# Mutations in a nanobody designed against a halobacterial RidA family protein

Target, a RidA family protein from Halobacteria: MKPIEPAGHSPPVPISPGVTHDDLLFVSGQVPQEPDSGRILGDDVETQTEAVLENLESVLNEADASLDDVVKTQVFLADIADFDGMNEAYETIVPEPYPARSAVEVGGLVGDILVEIEAIAVVDRD

Starting nanobody (VHH), numbered sequentially along its chain: QVQLVESGGGLVQAEGSLRLSCLVSGDAFNAKIQGWYRQAPGKQREFVARILRAGGINYADSVRGRFTISKDNSKKTLYLQMGSLQPEDTAVYYCRLLYDDVYWGQGTQVTVSS

A model of the two together, with the target as the first chain:
């Protein structure tokens, strides 16, 4: 098990941003946070999804991977009514072929955010 | 202060080309996401193209293969090269940044005649 951490983004909670095991990379749930300031980016789910997916790709890049290598995503929504807005941003950013996905409404997300996304990617073994 | 100044719009014949420019002030040129949107008369503003800071480039299906987004760091300018233009590409084109907030340009008109 090998932790992955983007430069300048050290979580204040007991998690690794990513963890590799064999040829799999597990990426912790990403939030719509600007990495340097900690500010939540955007008031709508489309903008927040863009920010989340940018943060997710930053973790992937630290493992020499990209969104092309993602095989599974899990989308957590504050409100299921935001499903279509999340998809509008997601489908323009996540490349085909699309990863397997669950998208669900949850009882709560940390902070005043609309969306959080975690992922699993396949990476080359050294 | 973040300012976005678009230019390069105008009237062009179908199958023609235009290059839009968006000059970005200050440190905002290192924004997380930089992109172009457009709004045709009577329609909602729609996504055209974006560059992610992590490196990804995305296009709307309607422009893929015809438009190219790029940036020049030395000039702090975001570009949209539009080729094979059709009348349905007629719209006001907006530069957009996602930096420490969401910023929009004032827009530049592109009109494609048949």
């Amino acid at each position: 098990m090998k932790p992955i951490e983007p430069a300048g983004h050290s979580p204040p909670v007991p998690i690794s941003p990513g963890v590799t095991h064999d040829d799999l990379l597990f990426v912790s749930g990403q939030v719509p946070q600007e990495p340097d300031s900690g500010r939540i980016l955007g008031d709508d789910v489309e903008t927040q999804t863009e920010a989340v997916l940018e943060n997710l790709e930053s973790v992937l890049n630290e493992a020499d991977a990209s969104l092309d290598d993602v095989v599974k995503t899990q989308v957590f929504l504050a409100d299921i009514a935001d499903f279509d807005g999340m998809n509008e941003a997601y489908e323009t950013i996540v490349p085909e072929p699309y990863p397997a996905r669950s998208a669900v409404e949850v009882g709560g997300l940390v902070g005043d955010i609309l969306v959080e996304i975690e992922a699993i990617a396949v990476v080359d073994r050294d | 202060q973040v300012q976005l100044v678009e230019s390069g719009g105008g009237l062009v014949q179908a199958e023609g080309s235009l290059r839009l420019s968006c000059l970005v002030s200050g440190d905002a040129f290192n924004a997380k996401i930089q992109g172009w949107y457009r709004q045709a008369p009577g329609k909602q503003r729609e996504f055209v193209a974006r560059i992610l800071r992590a490196g990804g480039i995305n296009y709307a299906d309607s422009v893929r293969g015809r438009f190219t987004i790029s940036k020049d760091n030395s000039k702090k300018t975001l570009y949209l090269q539009m080729g094979s233009l059709q009348p349905e590409d007629t719209a006001v084109y907006y530069c957009r940044l996602l930096y420490d907030d969401v910023y929009w340009g004032q827009g530049t008109q592109v009109t494609v005649s048949s």

All structures and effects on binding were computed, not measured.

(1) The first variant was Arg96Ser/Leu98Tyr/Tyr99Phe, in the binder's CDR3. Arg96 had hydrogen-bonded to target Thr47 and formed a salt bridge with Glu50, Leu98 had packed against target Leu41, Thr47 and Ala51, and Tyr99 had grazed the target. The predicted interface was far less stable, and the starting design remained the running best. No reliable pose emerged. Loss of the salt bridge may have contributed, but the three effects could not be separated.

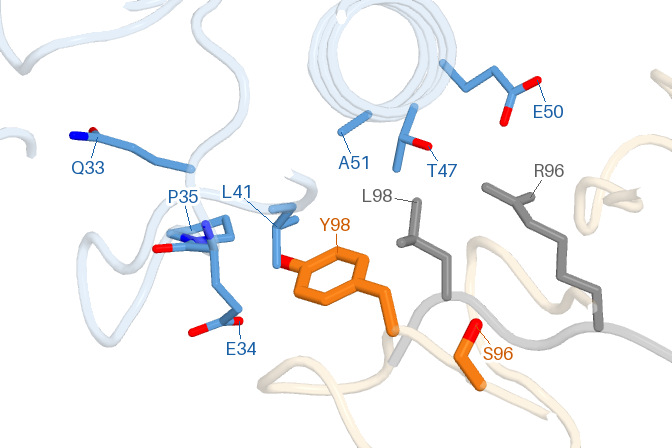
Leu98Tyr and Arg96Ser near target Leu41, Thr47, Glu50 and Ala51, with old side chains gray, new ones orange and target residues blue. Dashes in these pictures mark polar contacts in a single prediction; the discussion ignores those that don't recur across predictions.

(2) Arg50Phe replaced a CDR2 arginine that had formed a salt bridge with target Glu50, hydrogen-bonded to Thr92 and packed against Ile93. In its presence, predicted binding appeared greatly diminished, and the binder could not be placed with confidence. An aromatic ring can pack, but it supplies neither the charge nor the hydrogen-bond donors that this site probably required.

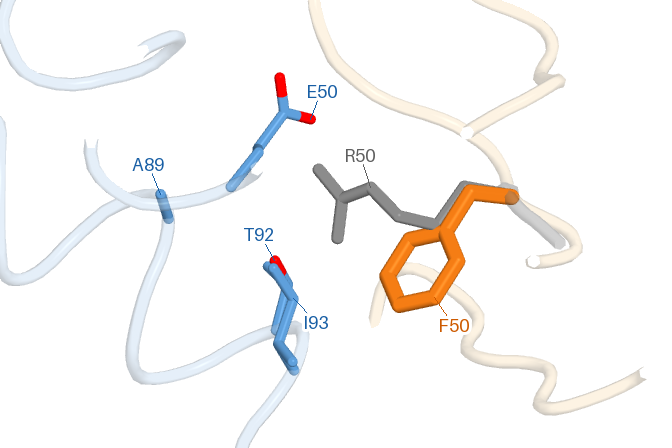
Arg50Phe, overlaid on the earlier pose, near target Glu50, Thr92 and Ile93.

(3) Arg50Ile put a branched aliphatic residue at the same position, facing target Glu50, Thr92 and Ile93. The nanobody became a much weaker binder in the prediction, with no dependable pose. Two differently shaped hydrophobic residues had now fared alike, suggesting that arginine's polar interactions mattered.

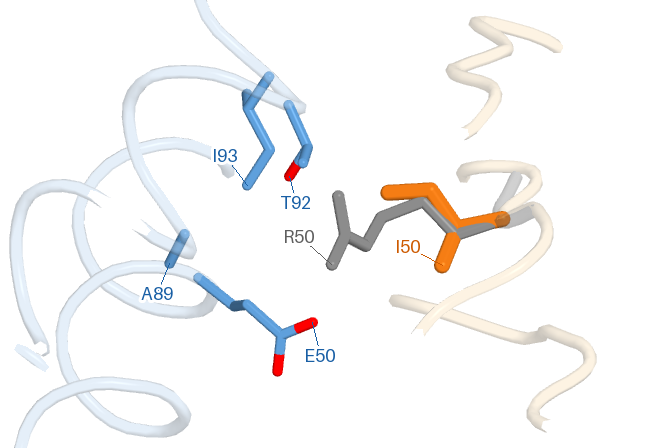
Arg50Ile, overlaid on the earlier pose, near target Glu50, Thr92 and Ile93.

(4) Asn58Glu/Arg96His/Tyr99Leu spanned CDR2 and CDR3. Asn58 had hydrogen-bonded to the backbone of target Thr92 and packed against Thr92 and Ile93, Arg96 had engaged target Thr47 and Glu50, and Tyr99 had made only marginal contact. The computed verdict was strongly detrimental, and the binding mode was unresolved. Adding an acid while removing an arginine may have suited this acidic surface poorly.

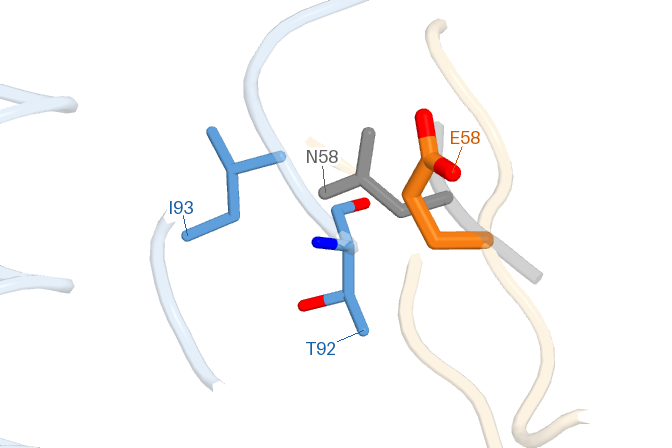
Asn58Glu beside target Thr92 and Ile93.

(5) Asn58Asp changed only the CDR2 residue that had lain against target Thr92 and Ile93. It was predicted to worsen binding sharply and gave no credible pose. Aspartate has nearly the shape of asparagine, but it is charged and cannot donate a side-chain hydrogen bond, so the link to the Thr92 backbone probably depended on the amide.

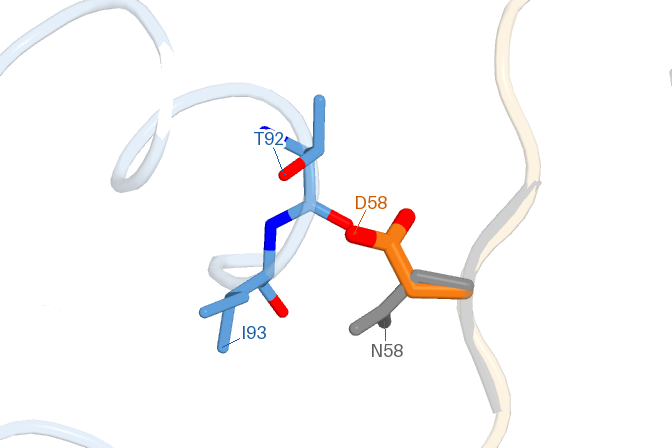
Asn58Asp, overlaid on the earlier pose, beside target Thr92 and Ile93.

(6) Leu52His/Arg53Trp/Ala54Lys altered three consecutive CDR2 residues. Leu52 had brushed target Glu54, Glu57 and Ile93. Arg53 had made a backbone hydrogen bond with target Glu54, while Ala54 had made such bonds with Glu54 and Asn61 and packed against Glu57. The variant showed greatly reduced predicted binding and no settled pose. The added bulk may have kept the loop from approaching the target helix.

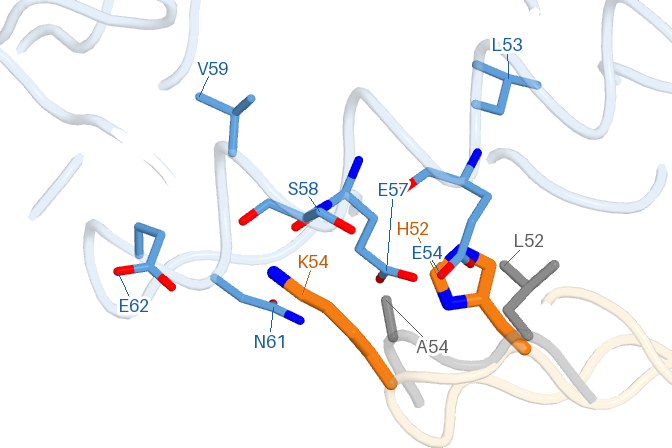
Ala54Lys and Leu52His, overlaid on the earlier pose, near target Glu54, Glu57 and Asn61.

(7) Ile33Tyr/Arg50Phe/Arg96Tyr placed an aromatic residue in each CDR. All three original residues had contacted target Glu50, Ile33 by packing and the arginines through salt bridges. The modelled interface was far less stable, with no trustworthy pose. Arg50Phe alone had already given such a result, so little could be inferred about the tyrosines.

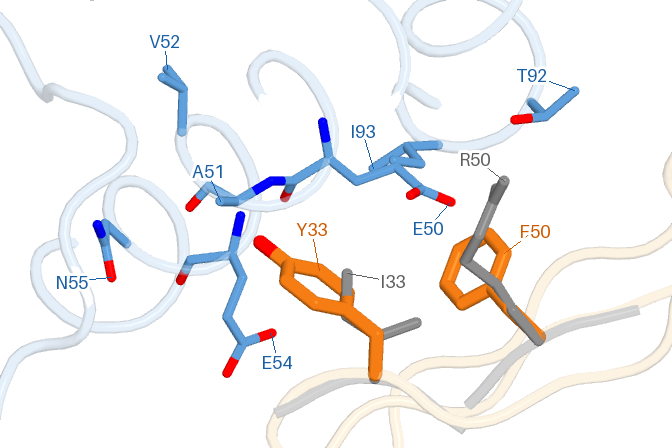
Ile33Tyr and Arg50Phe, overlaid on the earlier pose, near target Glu50, Glu54, Thr92 and Ile93.

(8) Leu98Lys changed the CDR3 residue that had packed against target Leu41, Thr47 and Ala51. Computed binding appeared greatly diminished, and no convincing complex formed. Although the target is acidic, this patch is largely nonpolar and probably suited a compact leucine better than a long, charged side chain.

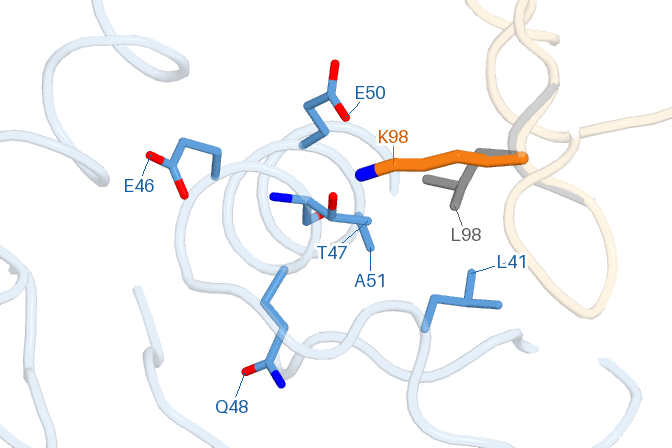
Leu98Lys, overlaid on the earlier pose, near target Leu41, Thr47 and Ala51.

(9) Lys32Leu replaced a CDR1 lysine that had packed against target Glu34 and Leu41. The nanobody became a tighter predicted binder, and this variant became the running best. Leu32 packed against target Pro35, Leu41, Ala51 and Glu54. Elsewhere, binder Arg53 gained a salt bridge with target Glu34, and binder Ile33 and Ala54 gained packing against target Glu54 and Ser58, respectively. The lysine had formed no salt bridge, so exchanging its charge for a better nonpolar fit probably cost little.

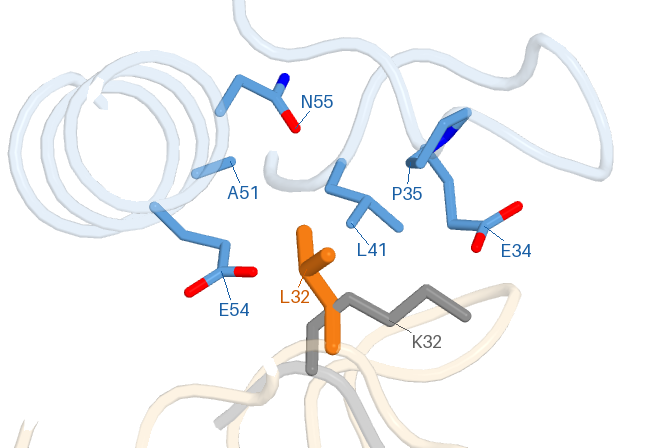
Lys32Leu among target Glu34, Pro35, Leu41, Ala51 and Glu54.

(10) Leu32Thr/Arg50Gln/Leu52Val was built on the Lys32Leu design. Leu32 had occupied the patch around target Pro35 and Leu41, Arg50 had engaged target Glu50, Thr92 and Ile93, and Leu52 had packed against target Glu54. The predicted effect was strongly detrimental, leaving the pose uncertain. Glutamine cannot preserve a salt bridge, and the two smaller residues may also have lost packing.

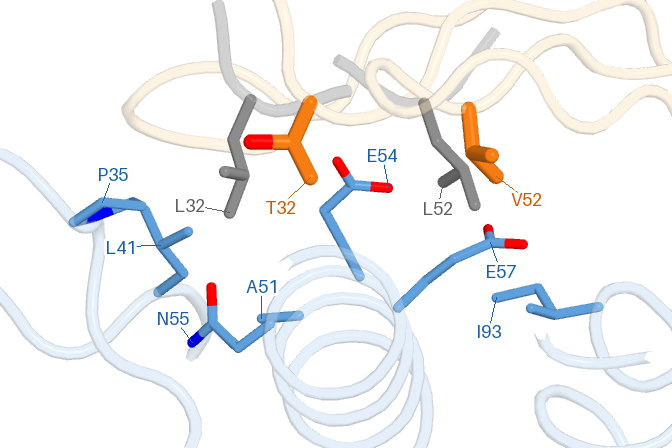
Leu32Thr and Leu52Val near target Pro35, Leu41, Glu54 and Glu57.

(11) Leu52Glu altered the CDR2 leucine resting on target Glu54. It tended to worsen predicted binding, though less severely than the earlier setbacks. Glu52 still packed against target Glu54 but brought its negative charge close to both Glu54 and Glu57, and binder Ala54 lost contact with target Ser58. Repulsion between the carboxylates was the likely cause.

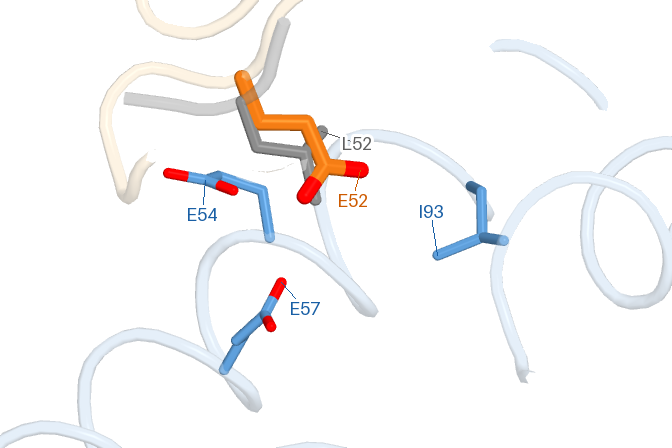
Leu52Glu near target Glu54, Glu57 and Ile93.

(12) Leu98Phe enlarged the CDR3 residue that packed against target Leu41 and Thr47 in the running best. The variant showed much poorer predicted binding and could not be positioned reliably. Together with Leu98Lys, this suggested that the site selected for leucine's size and shape as well as its nonpolar character.

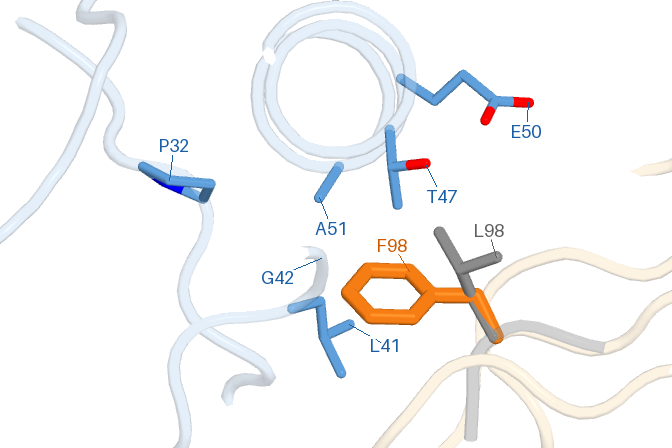
Leu98Phe, overlaid on the earlier pose, near target Leu41, Thr47 and Ala51.

(13) Arg50Asn/Leu52Phe/Asp100Ser changed the binder's partners of target Glu50 and Glu54, along with CDR3 Asp100, which had made a backbone hydrogen bond with target Arg39. The computed interface was much less stable, and no clear pose was found. The result matched the other Arg50 replacements, although that mutation was not isolated here.

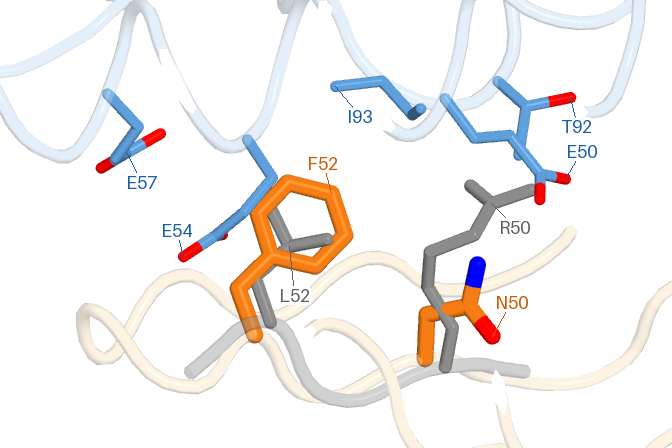
Leu52Phe and Arg50Asn near target Glu50, Glu54, Thr92 and Ile93.

(14) Val102Ala shortened a CDR3 residue that had only skimmed target Gly42 and Thr47. Predicted binding appeared greatly diminished. Ala102 made no consistent target contact, binder Asn58 gained a hydrogen bond to the backbone of target Ile93, and binder Ala54 lost its packing against target Ser58. These small changes did not explain so large a loss.

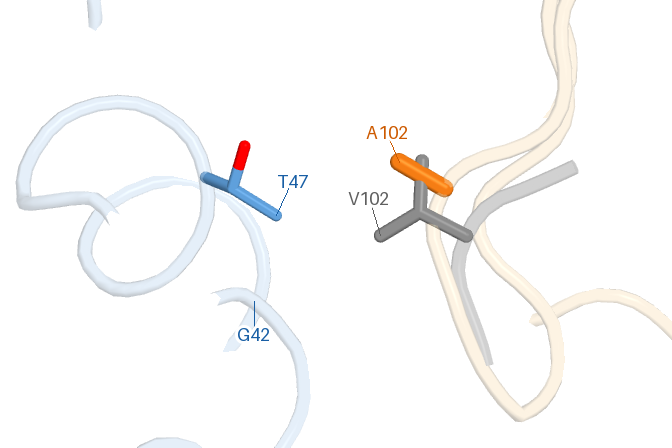
Val102Ala near target Gly42 and Thr47.

(15) Leu32Val/Arg53Leu/Asp100Arg involved all three CDRs. Leu32 had packed around target Pro35 and Leu41, Arg53 had formed salt bridges with target Glu34 and Asp36 and a backbone hydrogen bond with Glu54, and Asp100 had bonded to target Arg39. The nanobody became a far weaker binder in the model, without a well-defined pose. Reduced packing, lost salt bridges and a new positive charge near target Arg39 were all possible causes.

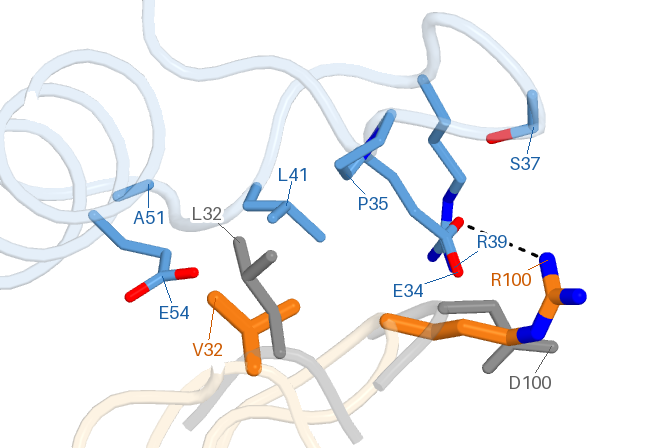
Leu32Val and Asp100Arg near target Pro35, Arg39 and Leu41.

(16) Ile33Val/Gly56Ser/Asp101Glu also changed one residue per CDR. Ile33 had packed against target Glu50 and Glu54, Gly56 had made a backbone hydrogen bond with target Glu57, and Asp101 had lightly touched target Arg39 and Leu41. The computed verdict was beneficial, and this variant, which retained Lys32Leu, became the running best. Val33 packed only against target Glu50, Ser56 kept the backbone bond to Glu57 and added a side-chain bond, and Glu101 formed a salt bridge with Arg39. Binder Leu32 exchanged target Ala51 for Glu34, while Arg53 lost its salt bridge with Glu34 and Ala54 its contact with Ser58. The new hydroxyl and the longer acid may have outweighed these losses, but no mutation was tested alone.

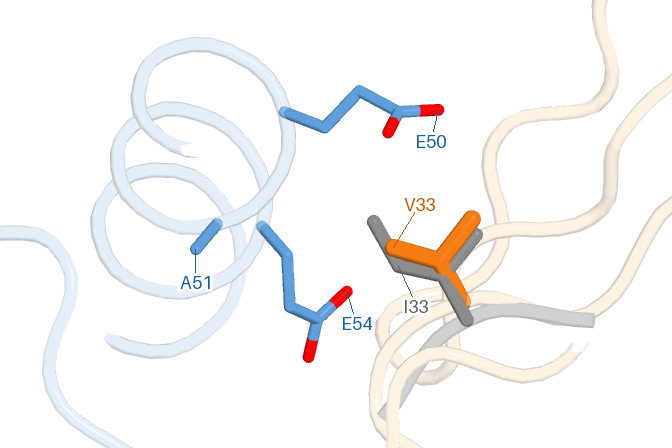
Ile33Val near target Glu50, Ala51 and Glu54.

(17) Leu52Phe/Arg53Gly/Asn58Gly was made in CDR2 of the new running best. Leu52 had packed against target Glu54, Arg53 now had both a salt bridge and a backbone hydrogen bond with it, and Asn58 had engaged target Thr92 and Ile93. The combination was predicted to worsen binding substantially. Phe52 packed against target Leu53, Glu54 and Ile93, but Gly53 and Gly58 kept only faint contacts, and binder Leu32 lost target Glu34. The extra packing apparently could not offset the lost polar bonds and the flexibility of two glycines.

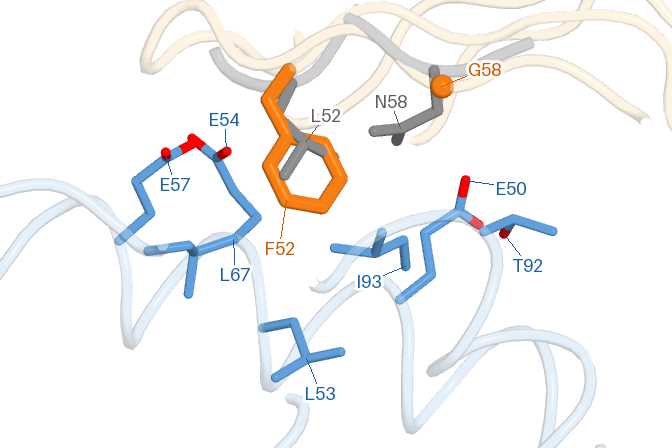
Leu52Phe and Asn58Gly near target Leu53, Glu54, Thr92 and Ile93.

(18) Asn58Tyr replaced the CDR2 amide that had bonded to the backbone of target Thr92 and packed against Ile93. The variant showed greatly reduced predicted binding and no reliable pose. Tyrosine can donate a hydrogen bond, but its hydroxyl probably lay too far out to replace the short amide.

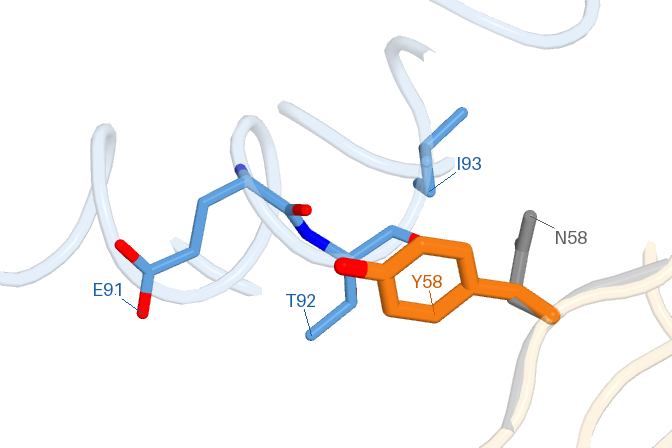
Asn58Tyr, overlaid on the earlier pose, near target Glu91, Thr92 and Ile93.

The best design overall was variant 16, carrying Lys32Leu/Ile33Val/Gly56Ser/Asp101Glu. Its predicted binding was far better than that of the starting design, although the modelled interface was only moderately certain.

Final sequence: QVQLVESGGGLVQAEGSLRLSCLVSGDAFNALVQGWYRQAPGKQREFVARILRAGSINYADSVRGRFTISKDNSKKTLYLQMGSLQPEDTAVYYCRLLYDEVYWGQGTQVTVSS

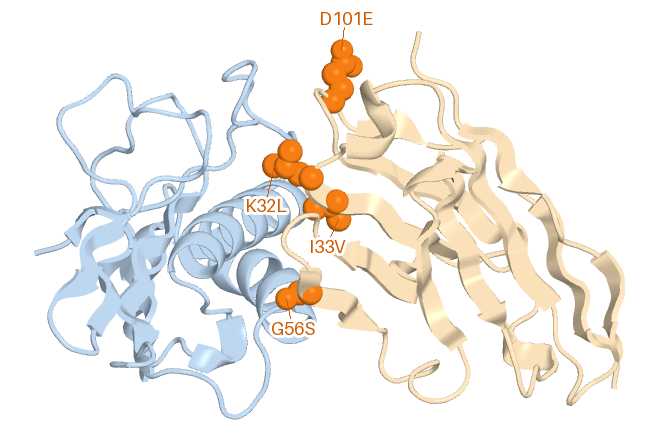
The final complex, with the target pale blue, the binder pale orange and side chains that differ from the start shown as orange spheres.

The predictions favored a binder that met this target's acidic helix with well-placed positive charges and hydrogen bonds. Binder Arg50 and Arg96 paired with target Glu50, and Arg53 with Glu54. The evidence was strongest for Arg50, since the other two were changed only in combinations. The short amide of binder Asn58 was preferred against the backbone of target Thr92, where framework Phe47 also packed, and the small Ala54 lay close to target Glu54, Glu57 and Asn61.

At the nonpolar patch around target Leu41, the predictions favored leucine at binder positions 32 and 98. Val33, Ser56 and Glu101 were favored as a set, offering packing against target Glu50, a hydroxyl for Glu57 and an acid for Arg39. They disfavored removing Arg50, placing an acid at binder position 52 or 58, putting an aromatic ring at 58 or 98 or a lysine at 98, and shortening Val102 despite its slight contact with the target.